Shaping a nanobody to an ArsR family regulator from Sebaldella

The surface of this small Sebaldella protein, an ArsR family transcriptional regulator, poses an awkward chemical problem. Its sequence mixes greasy side chains with many long, charged ones, so a binder has to bury the first kind without leaving the second stranded away from water. Nothing was measured in the lab: every structure and every effect described here was predicted by computer.

Target, possibly one domain of the full protein: MISKILKCIAQEDVLRILNLINCKKTISEDELNEVLNMPSFEIHKHIKELINLEVIIDREIDRKEVYFFNSAFVKKFKFFEVLMNELENENLYVLDMRNLRK

Starting nanobody: QVQLAETGGGLVQPGGARTLSCAASESIKTLNFIGWYRQAPGKPRELVAEILGRDFTFYGDSLKGRFTISRDNAANTVNLQMNNLAPEDTALYYCNAHQFRPFDIDEYWGQGTQVTVSS

Predicted complex (target, then binder):
């Protein structure tokens, strides 16, 4: 279902979330809240969308909800790694990466 | 553990130029941030320049235009070209890097290299 995936990913807020997951490999909702400056309900909505499309997986680790890329998705959709690499060239996503450092 | 080693410091005439080099013990491609900070006596450490991602650069507010940071992947170094040096640029210059890990961010500092601009 590539069209639904592309429609989801085309949203700027979703790309910001995906970039932060790519930087940390495993990221918590609290880390996303601290960096993105968007309402928690909006982050949660996007996370649910990404899980439903099987782009990311959620797990509980050390009593925290964490997110990481679904390896089956990354293997199936070769364009995704190229897309993540392209975000490194855009100021908004680079600034999010910088703010993740704190 | 990543070790960072700075070279290129020394005494410089006003208006002169100097290139600092930072060598890393691991591939600089694995470092999410790598760059330079400086500290003059009695002053807080301040950002000079850093590279993050593939080639995105940030400079301290007053330093852009005179200083240029670059990556040399073949030499595995990050270099700071400093031009038109003035006495206010006298400081200990440190290489700094960060590496993202799951649930953590590791930070590394070099020992520093002194740049002294004579009057």
């Amino acid at each position: 279902m590539i069209s639904k995936i592309l429609k989801c990913i085309a949203q700027e807020d979703v790309l910001r979330i995906l970039n932060l997951i790519n930087c940390k490999k495993t990221i918590s909702e609290d880390e996303l809240n601290e960096v993105l400056n968007m309402p928690s309900f909006e982050i949660h909505k996007h996370i649910k969308e990404l899980i439903n499309l099987e782009v990311i997986i959620d797990r509980e680790i050390d009593r925290k909800e964490v997110y990481f890329f679904n390896s089956a998705f990354v293997k199936k959709f070769k364009f995704f790694e190229v897309l993540m690499n392209e975000l490194e060239n855009e100021n908004l996503y680079v600034l999010d990466m910088r703010n993740l450092r704190k | 553990q990543v070790q960072l080693a700075e070279t290129g410091g020394g005494l410089v005439q006003p208006g002169g130029a100097r290139t600092l080099s930072c060598a890393a013990s691991e591939s600089i491609k694995t470092l999410n941030f790598i760059g330079w900070y400086r500290q003059a006596p009695g002053k807080p450490r301040e950002l000079v320049a850093e590279i993050l991602g593939r080639d995105f650069t940030f400079y301290g507010d007053s330093l852009k235009g005179r200083f240029t940071i670059s990556r040399d992947n073949a030499a595995n170094t990050v270099n700071l070209q400093m031009n038109n040096l003035a006495p206010e640029d006298t400081a200990l210059y440190y290489c700094n890097a960060h590496q993202f890990r799951p649930f953590d961010i590791d930070e590394y500092w070099g020992q520093g290299t002194q740049v002294t601009v004579s009057s």

Residues are numbered sequentially along each chain, with no antibody numbering scheme. All changes were made in the binder, and each variant was built on and compared with the reference, the best design up to that point. The first reference was the starting nanobody, which had no reliable placement on the target.

1. From what the model said, E50Q/G53H/I105Y likely diminished binding. These changes removed a charge and added a ring in CDR2, and put an aromatic side chain into CDR3. Neither design docked convincingly, so there were no contacts to explain the drop, and the starting sequence remained the reference.

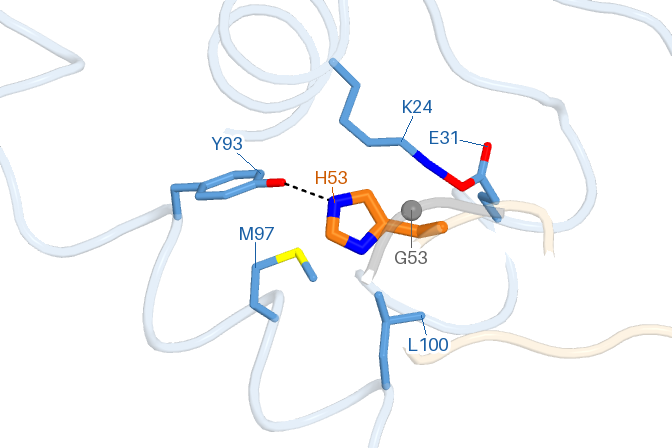
G53H near target K24, E31, Y93, M97 and L100, with the old binder laid onto the new pose; in all close-ups the old side chain is gray, the new one orange and the target's residues blue. Dashes in these pictures mark polar contacts in a single prediction; the text follows the consensus of the predictions, so the two can differ.

2. F56V/H98F/F100Y was expected to raise affinity for the target, and became the reference. A defined pose emerged, with V56 of CDR2 against target V94 and F98 of CDR3 against target R101. Binder Y100 lay among target C23, K24, M97, L100 and R101, and hydrogen bonded to the backbone of M97. Tyrosine can plausibly pack like phenylalanine while adding a polar anchor, although the gain belonged to the three changes together.

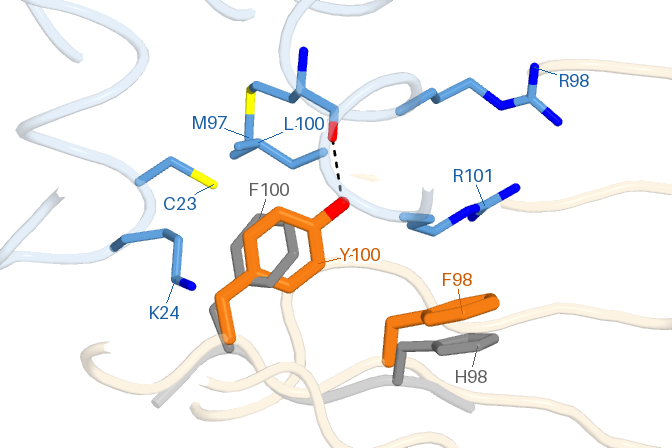
F100Y and H98F with target C23, K24, M97, R98, L100 and R101.

3. The V56L/F58D/F98Y changes were predicted to hurt binding badly, and the pose dissolved. In the reference, F58 of CDR2 covered target V94, L95 and R98, beside binder V56. Aspartate there would offer a charge to a largely greasy patch, a likely cost, though the larger residue at 56 or the new hydroxyl at 98 may have contributed.

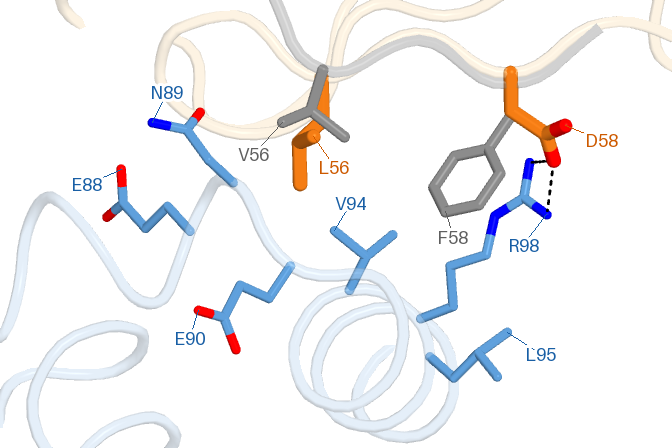
V56L and F58D with target E88, N89, E90, V94, L95 and R98.

4. With E50D/F98L/I105L, the modelled interaction was severely undermined, leaving no dependable pose. Binder E50 had formed salt bridges with target R98 and R101, and aspartate, one carbon shorter, might not reach both. The variant also gave up the flat F98 ring against target R101 and reshaped residue 105, which had touched target L100.

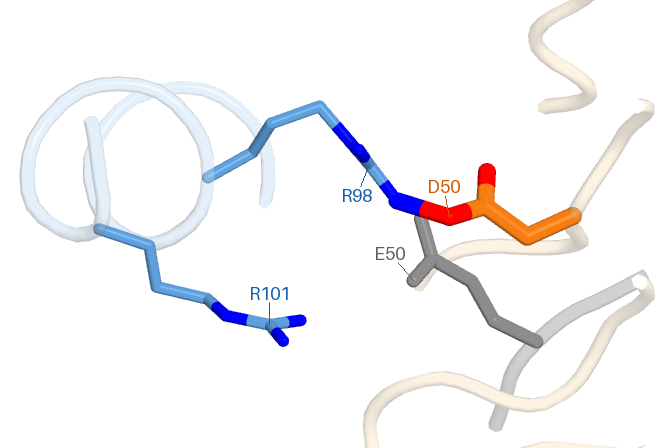
E50D with target R98 and R101.

5. F58W was unfavorable for predicted binding. This single change was enough to unsettle the pose, although tryptophan kept the aromatic character of the phenylalanine that had rested on target V94, L95 and R98. The patch therefore seemed sensitive to ring size and shape.

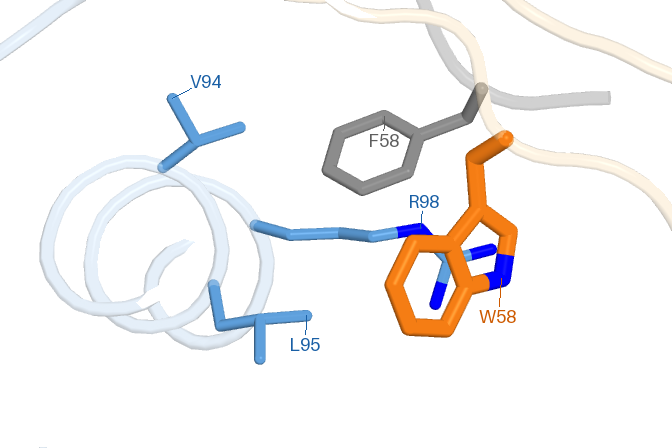
F58W with target V94, L95 and R98.

6. According to the model, L52V/D55T/Q99R likely enhanced binding, and all three changes were carried forward. In CDR2, D55 had made no stable contact, whereas T55 hydrogen bonded to target N89, and neighboring R54 now lay against target E88 with a backbone-to-backbone hydrogen bond. Removing an acid near that glutamate may have let the loop settle. V52 kept the contact with target V94 but lost M97, and residue 99 had no lasting contact in either form. Binder Y100 gained a bond to the backbone of target R101 while losing its packing on M97, and binder I105 left target L100.

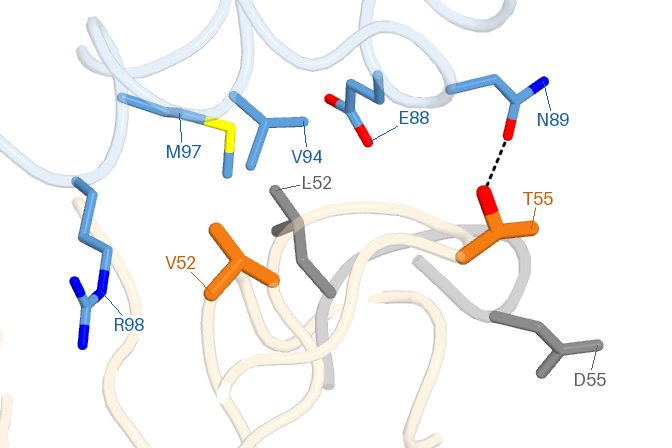
L52V and D55T with target E88, N89, V94, M97 and R98.

7. T55S/F58L/F103V was expected to lower affinity sharply, and the binder could no longer be placed with confidence. Serine retained a hydroxyl like the one bonded to target N89, but two rings were lost: F58 from the V94 patch of the target, and CDR3's F103 from target T26 and V66. The smaller side chains probably covered too little of those surfaces.

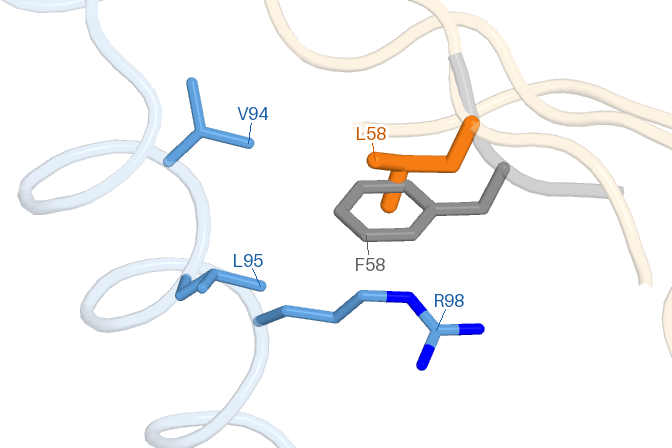
F58L with target V94, L95 and R98.

8. The F33W/F98Y/F103W changes did heavy damage to predicted binding, and no clear pose survived. F33 of CDR1 had lain against target R98 and R101, binder F98 against R101, and binder F103 against target T26 and V66. Each replacement was still aromatic but bigger and more polar, suggesting that at least one site had little room for either property.

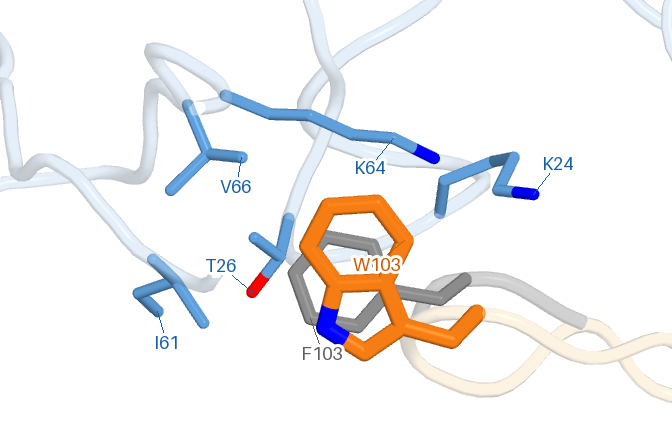
F103W with target K24, T26, I61, K64 and V66.

9. Due to D104I, the modelled interaction was weakened. The backbone of CDR3's D104 had hydrogen bonded to target K24, which I104 only grazed. Since isoleucine has the same backbone groups, its branched side chain may have shifted the loop; losing a negative charge near a lysine could also have mattered.

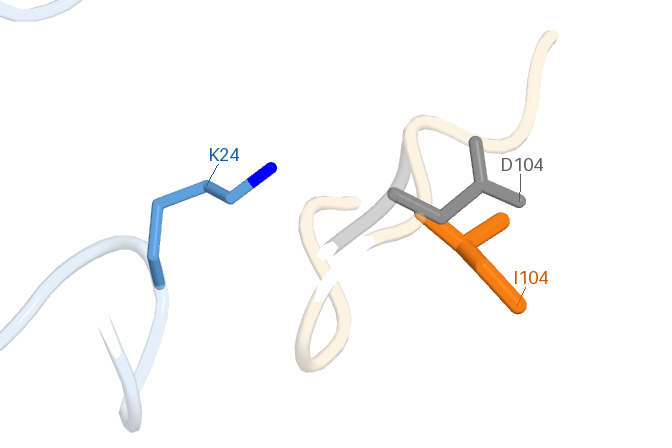
D104I with target K24.

10. L31F was strongly favorable for predicted binding, and gave the new reference. Neither leucine nor phenylalanine at this CDR1 position held a contact with the target, but the interface rearranged. Binder N32 came against target C23, binder V52 reached target R98, and binder N96 hydrogen bonded to target R101. Meanwhile binder Y100 lost its bond to the target M97 backbone, and both it and I105 stopped packing against target R101. The effect was presumably indirect, perhaps through the ring bracing the binder's loops.

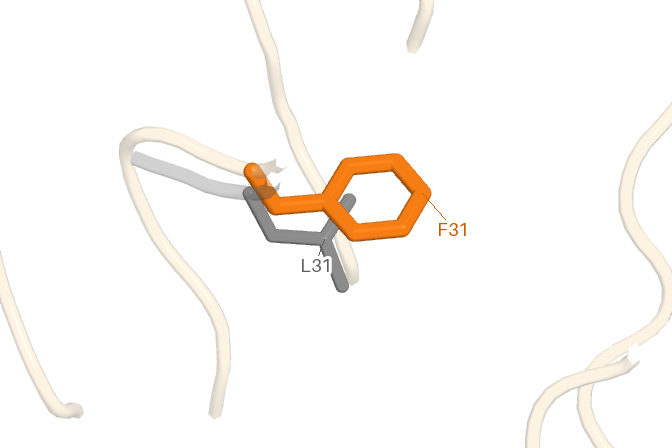
L31F, with no target residue close enough to be drawn.

11. From what the model said, F33L/F58M/P102T likely diminished binding a great deal, and the pose became uncertain. Binder F33 had spanned target M97, R98 and R101, and F58 had covered target V94, L95 and R98. Both replacements stayed greasy but lacked a flat face. Exchanging P102, which had rested on target K25, may also have loosened CDR3.

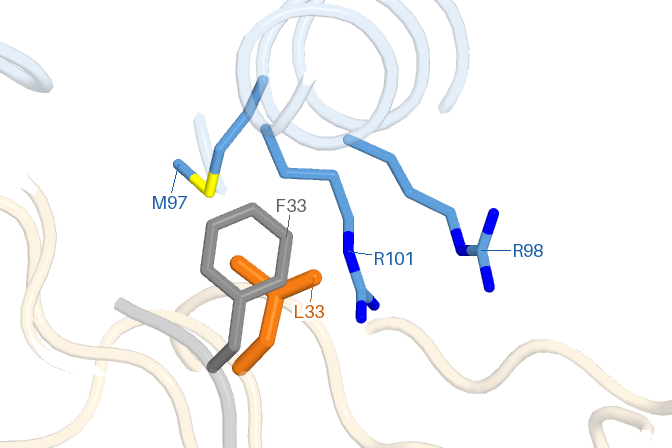
F33L with target M97, R98 and R101.

12. F98I/Y100G/F103Y was expected to cut affinity steeply, with no trustworthy pose remaining. Glycine removed the whole side chain that had sat among target C23, K24 and L100, and isoleucine removed the ring from target R101. Tyrosine brought a hydroxyl to the site where F103 had met target T26, I61 and V66. Any of these CDR3 changes could have been costly.

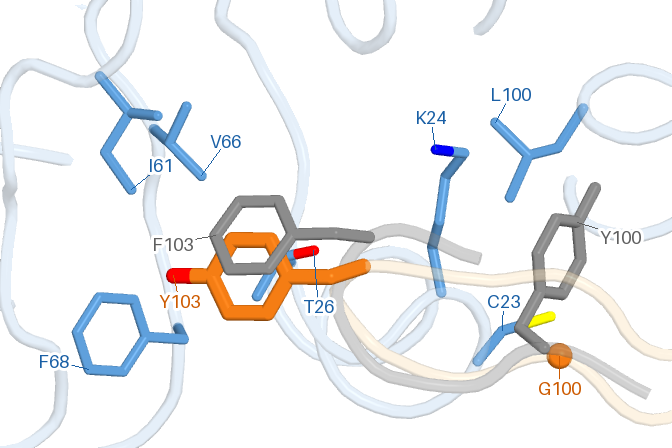
F103Y and Y100G with target C23, K24, T26, I61, V66 and L100, the variant laid onto the earlier design's pose.

13. The F33G/F58M/E107A changes were predicted to hurt binding severely, and the binder lost its defined placement. F33 and F58 had both lain against target R98, while F33 and the salt bridge from CDR3's E107 had held target R101. Stripping both arginines of partners at once was a likely cause.

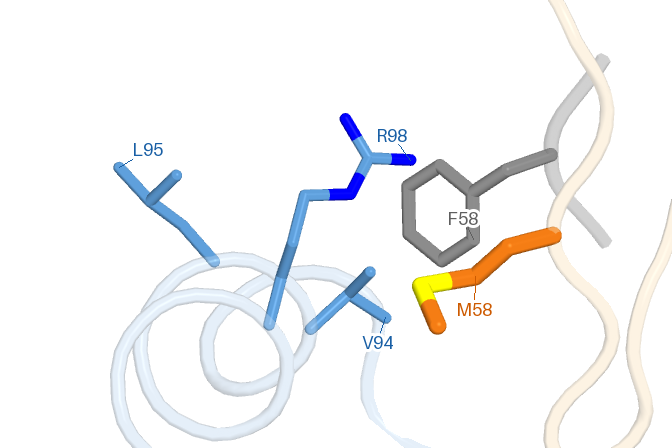
F58M with target V94, L95 and R98.

14. With G53P/F58L/Y100L, the computed interaction was deeply undermined and the docking became unreliable. Binder G53 had only brushed target E88 and M97, but proline would restrict the backbone right beside the R54 hydrogen bond to E88. The leucines also replaced the rings on target V94, L95 and R98 and on target C23, K24 and L100, probably filling those sites less well.

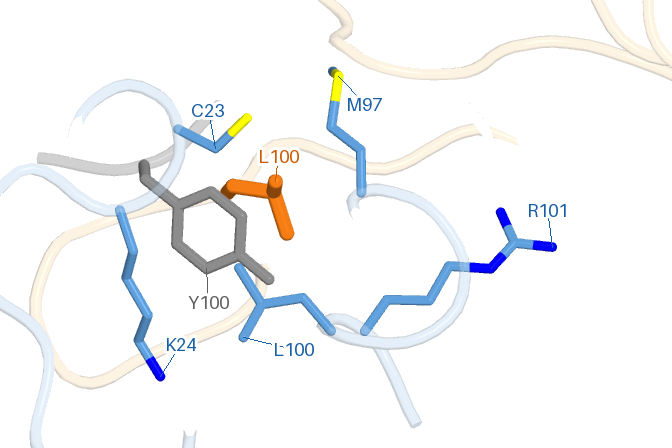
Y100L with target C23, K24, M97, L100 and R101.

15. F33M/F58I/F103V was highly unfavorable for predicted binding, though a pose persisted. M33 still reached target M97, R98 and R101. I58, however, merely skimmed target L95 and R98, and V103 lost both the packing and the backbone bond to target T26, which pointed to these two positions as the likelier causes. Binder N32 and R54 also let go of target C23 and E88. New hydrogen bonds, from binder Y37 to target R98 and from binder Y100 to the target M97 backbone, did not compensate.

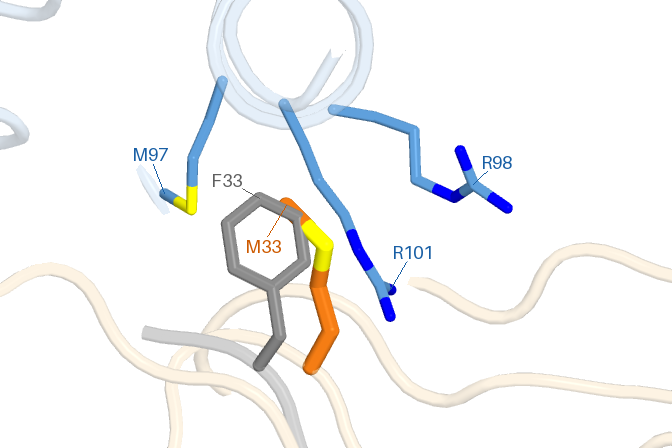
F33M with target M97, R98 and R101.

16. By the model's account, N32R/R54Y/F58E likely diminished binding greatly, and no firm pose was found. Arginine might have crowded the contact that binder N32 made with target C23, while tyrosine removed the positive charge that had lain beside target N85 and E88. Glutamate at 58, like aspartate earlier, offered an acid to the site of target V94 and L95.

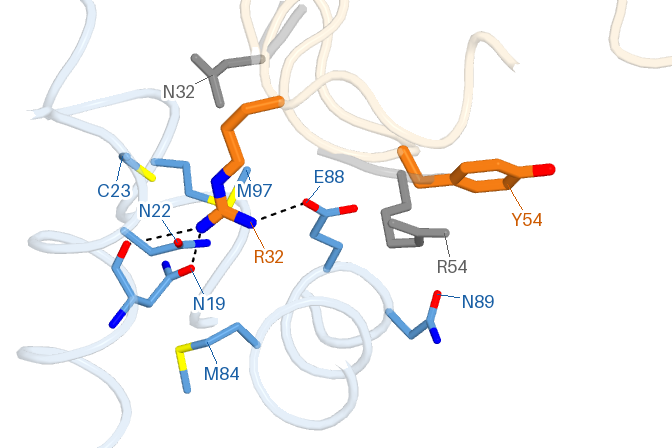
N32R and R54Y with target N19, N22, C23, M84, E88, N89 and M97.

17. V52F/V56A/F103L was expected to lower affinity considerably, although the binder stayed docked. F52 kept target V94 and M97 but lost R98, and A56 scarcely reached target N91 and V94, where valine had sat against N89 and V94. L103 preserved the backbone bond to target T26 but packed only against I61. Binder F33 also left target R98, and R54 lost target N85 and its backbone bond to E88, suggesting that the altered bulk had displaced CDR2.

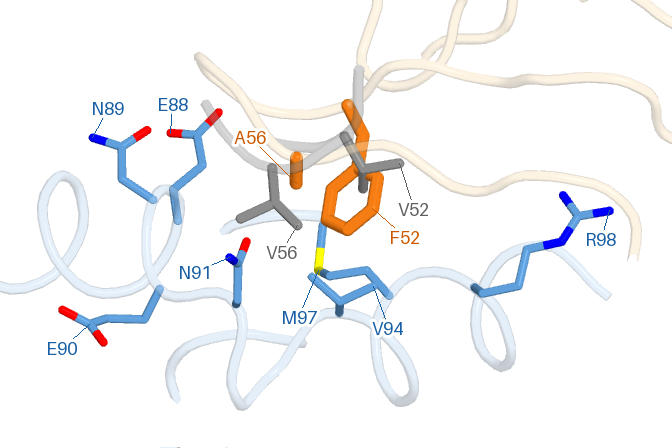
V52F and V56A with target E88, N89, E90, N91, V94, M97 and R98.

The best design overall was variant 10, carrying L31F/L52V/D55T/F56V/H98F/Q99R/F100Y. It had a confidently modelled interface and far better predicted binding than the start.

Final nanobody: QVQLAETGGGLVQPGGARTLSCAASESIKTFNFIGWYRQAPGKPRELVAEIVGRTVTFYGDSLKGRFTISRDNAANTVNLQMNNLAPEDTALYYCNAFRYRPFDIDEYWGQGTQVTVSS

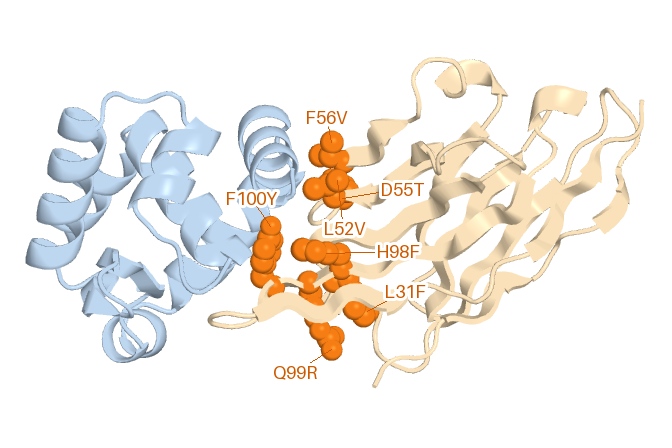
The whole final complex, with the target pale blue, the binder pale orange and the side chains that differ from the start as orange spheres.

The predictions favored a binder that surrounded the target's helical arginines, R98 and R101, with both acids and rings: E50 and E107 for salt bridges, F33 and F98 for packing, and N96 for a hydrogen bond. The adjoining V94 and L95 patch of the target suited phenylalanine at binder 58, flanked by compact valines at 52 and 56, with R54 and T55 engaging target E88 and N89. In CDR3, the favored arrangement put Y100 on target C23, K24 and L100, P102 on target K25, and F103 on target T26, I61 and V66. Phenylalanine at binder 31 helped without touching the target.

The predictions argued against tryptophan at 58 and isoleucine at 104, each tested alone. Variants that shrank, enlarged or charged the interface rings of the reference also fared poorly, but most combined several changes, so the favored choice was to keep that set of aromatics intact, with less certainty about what each contributed.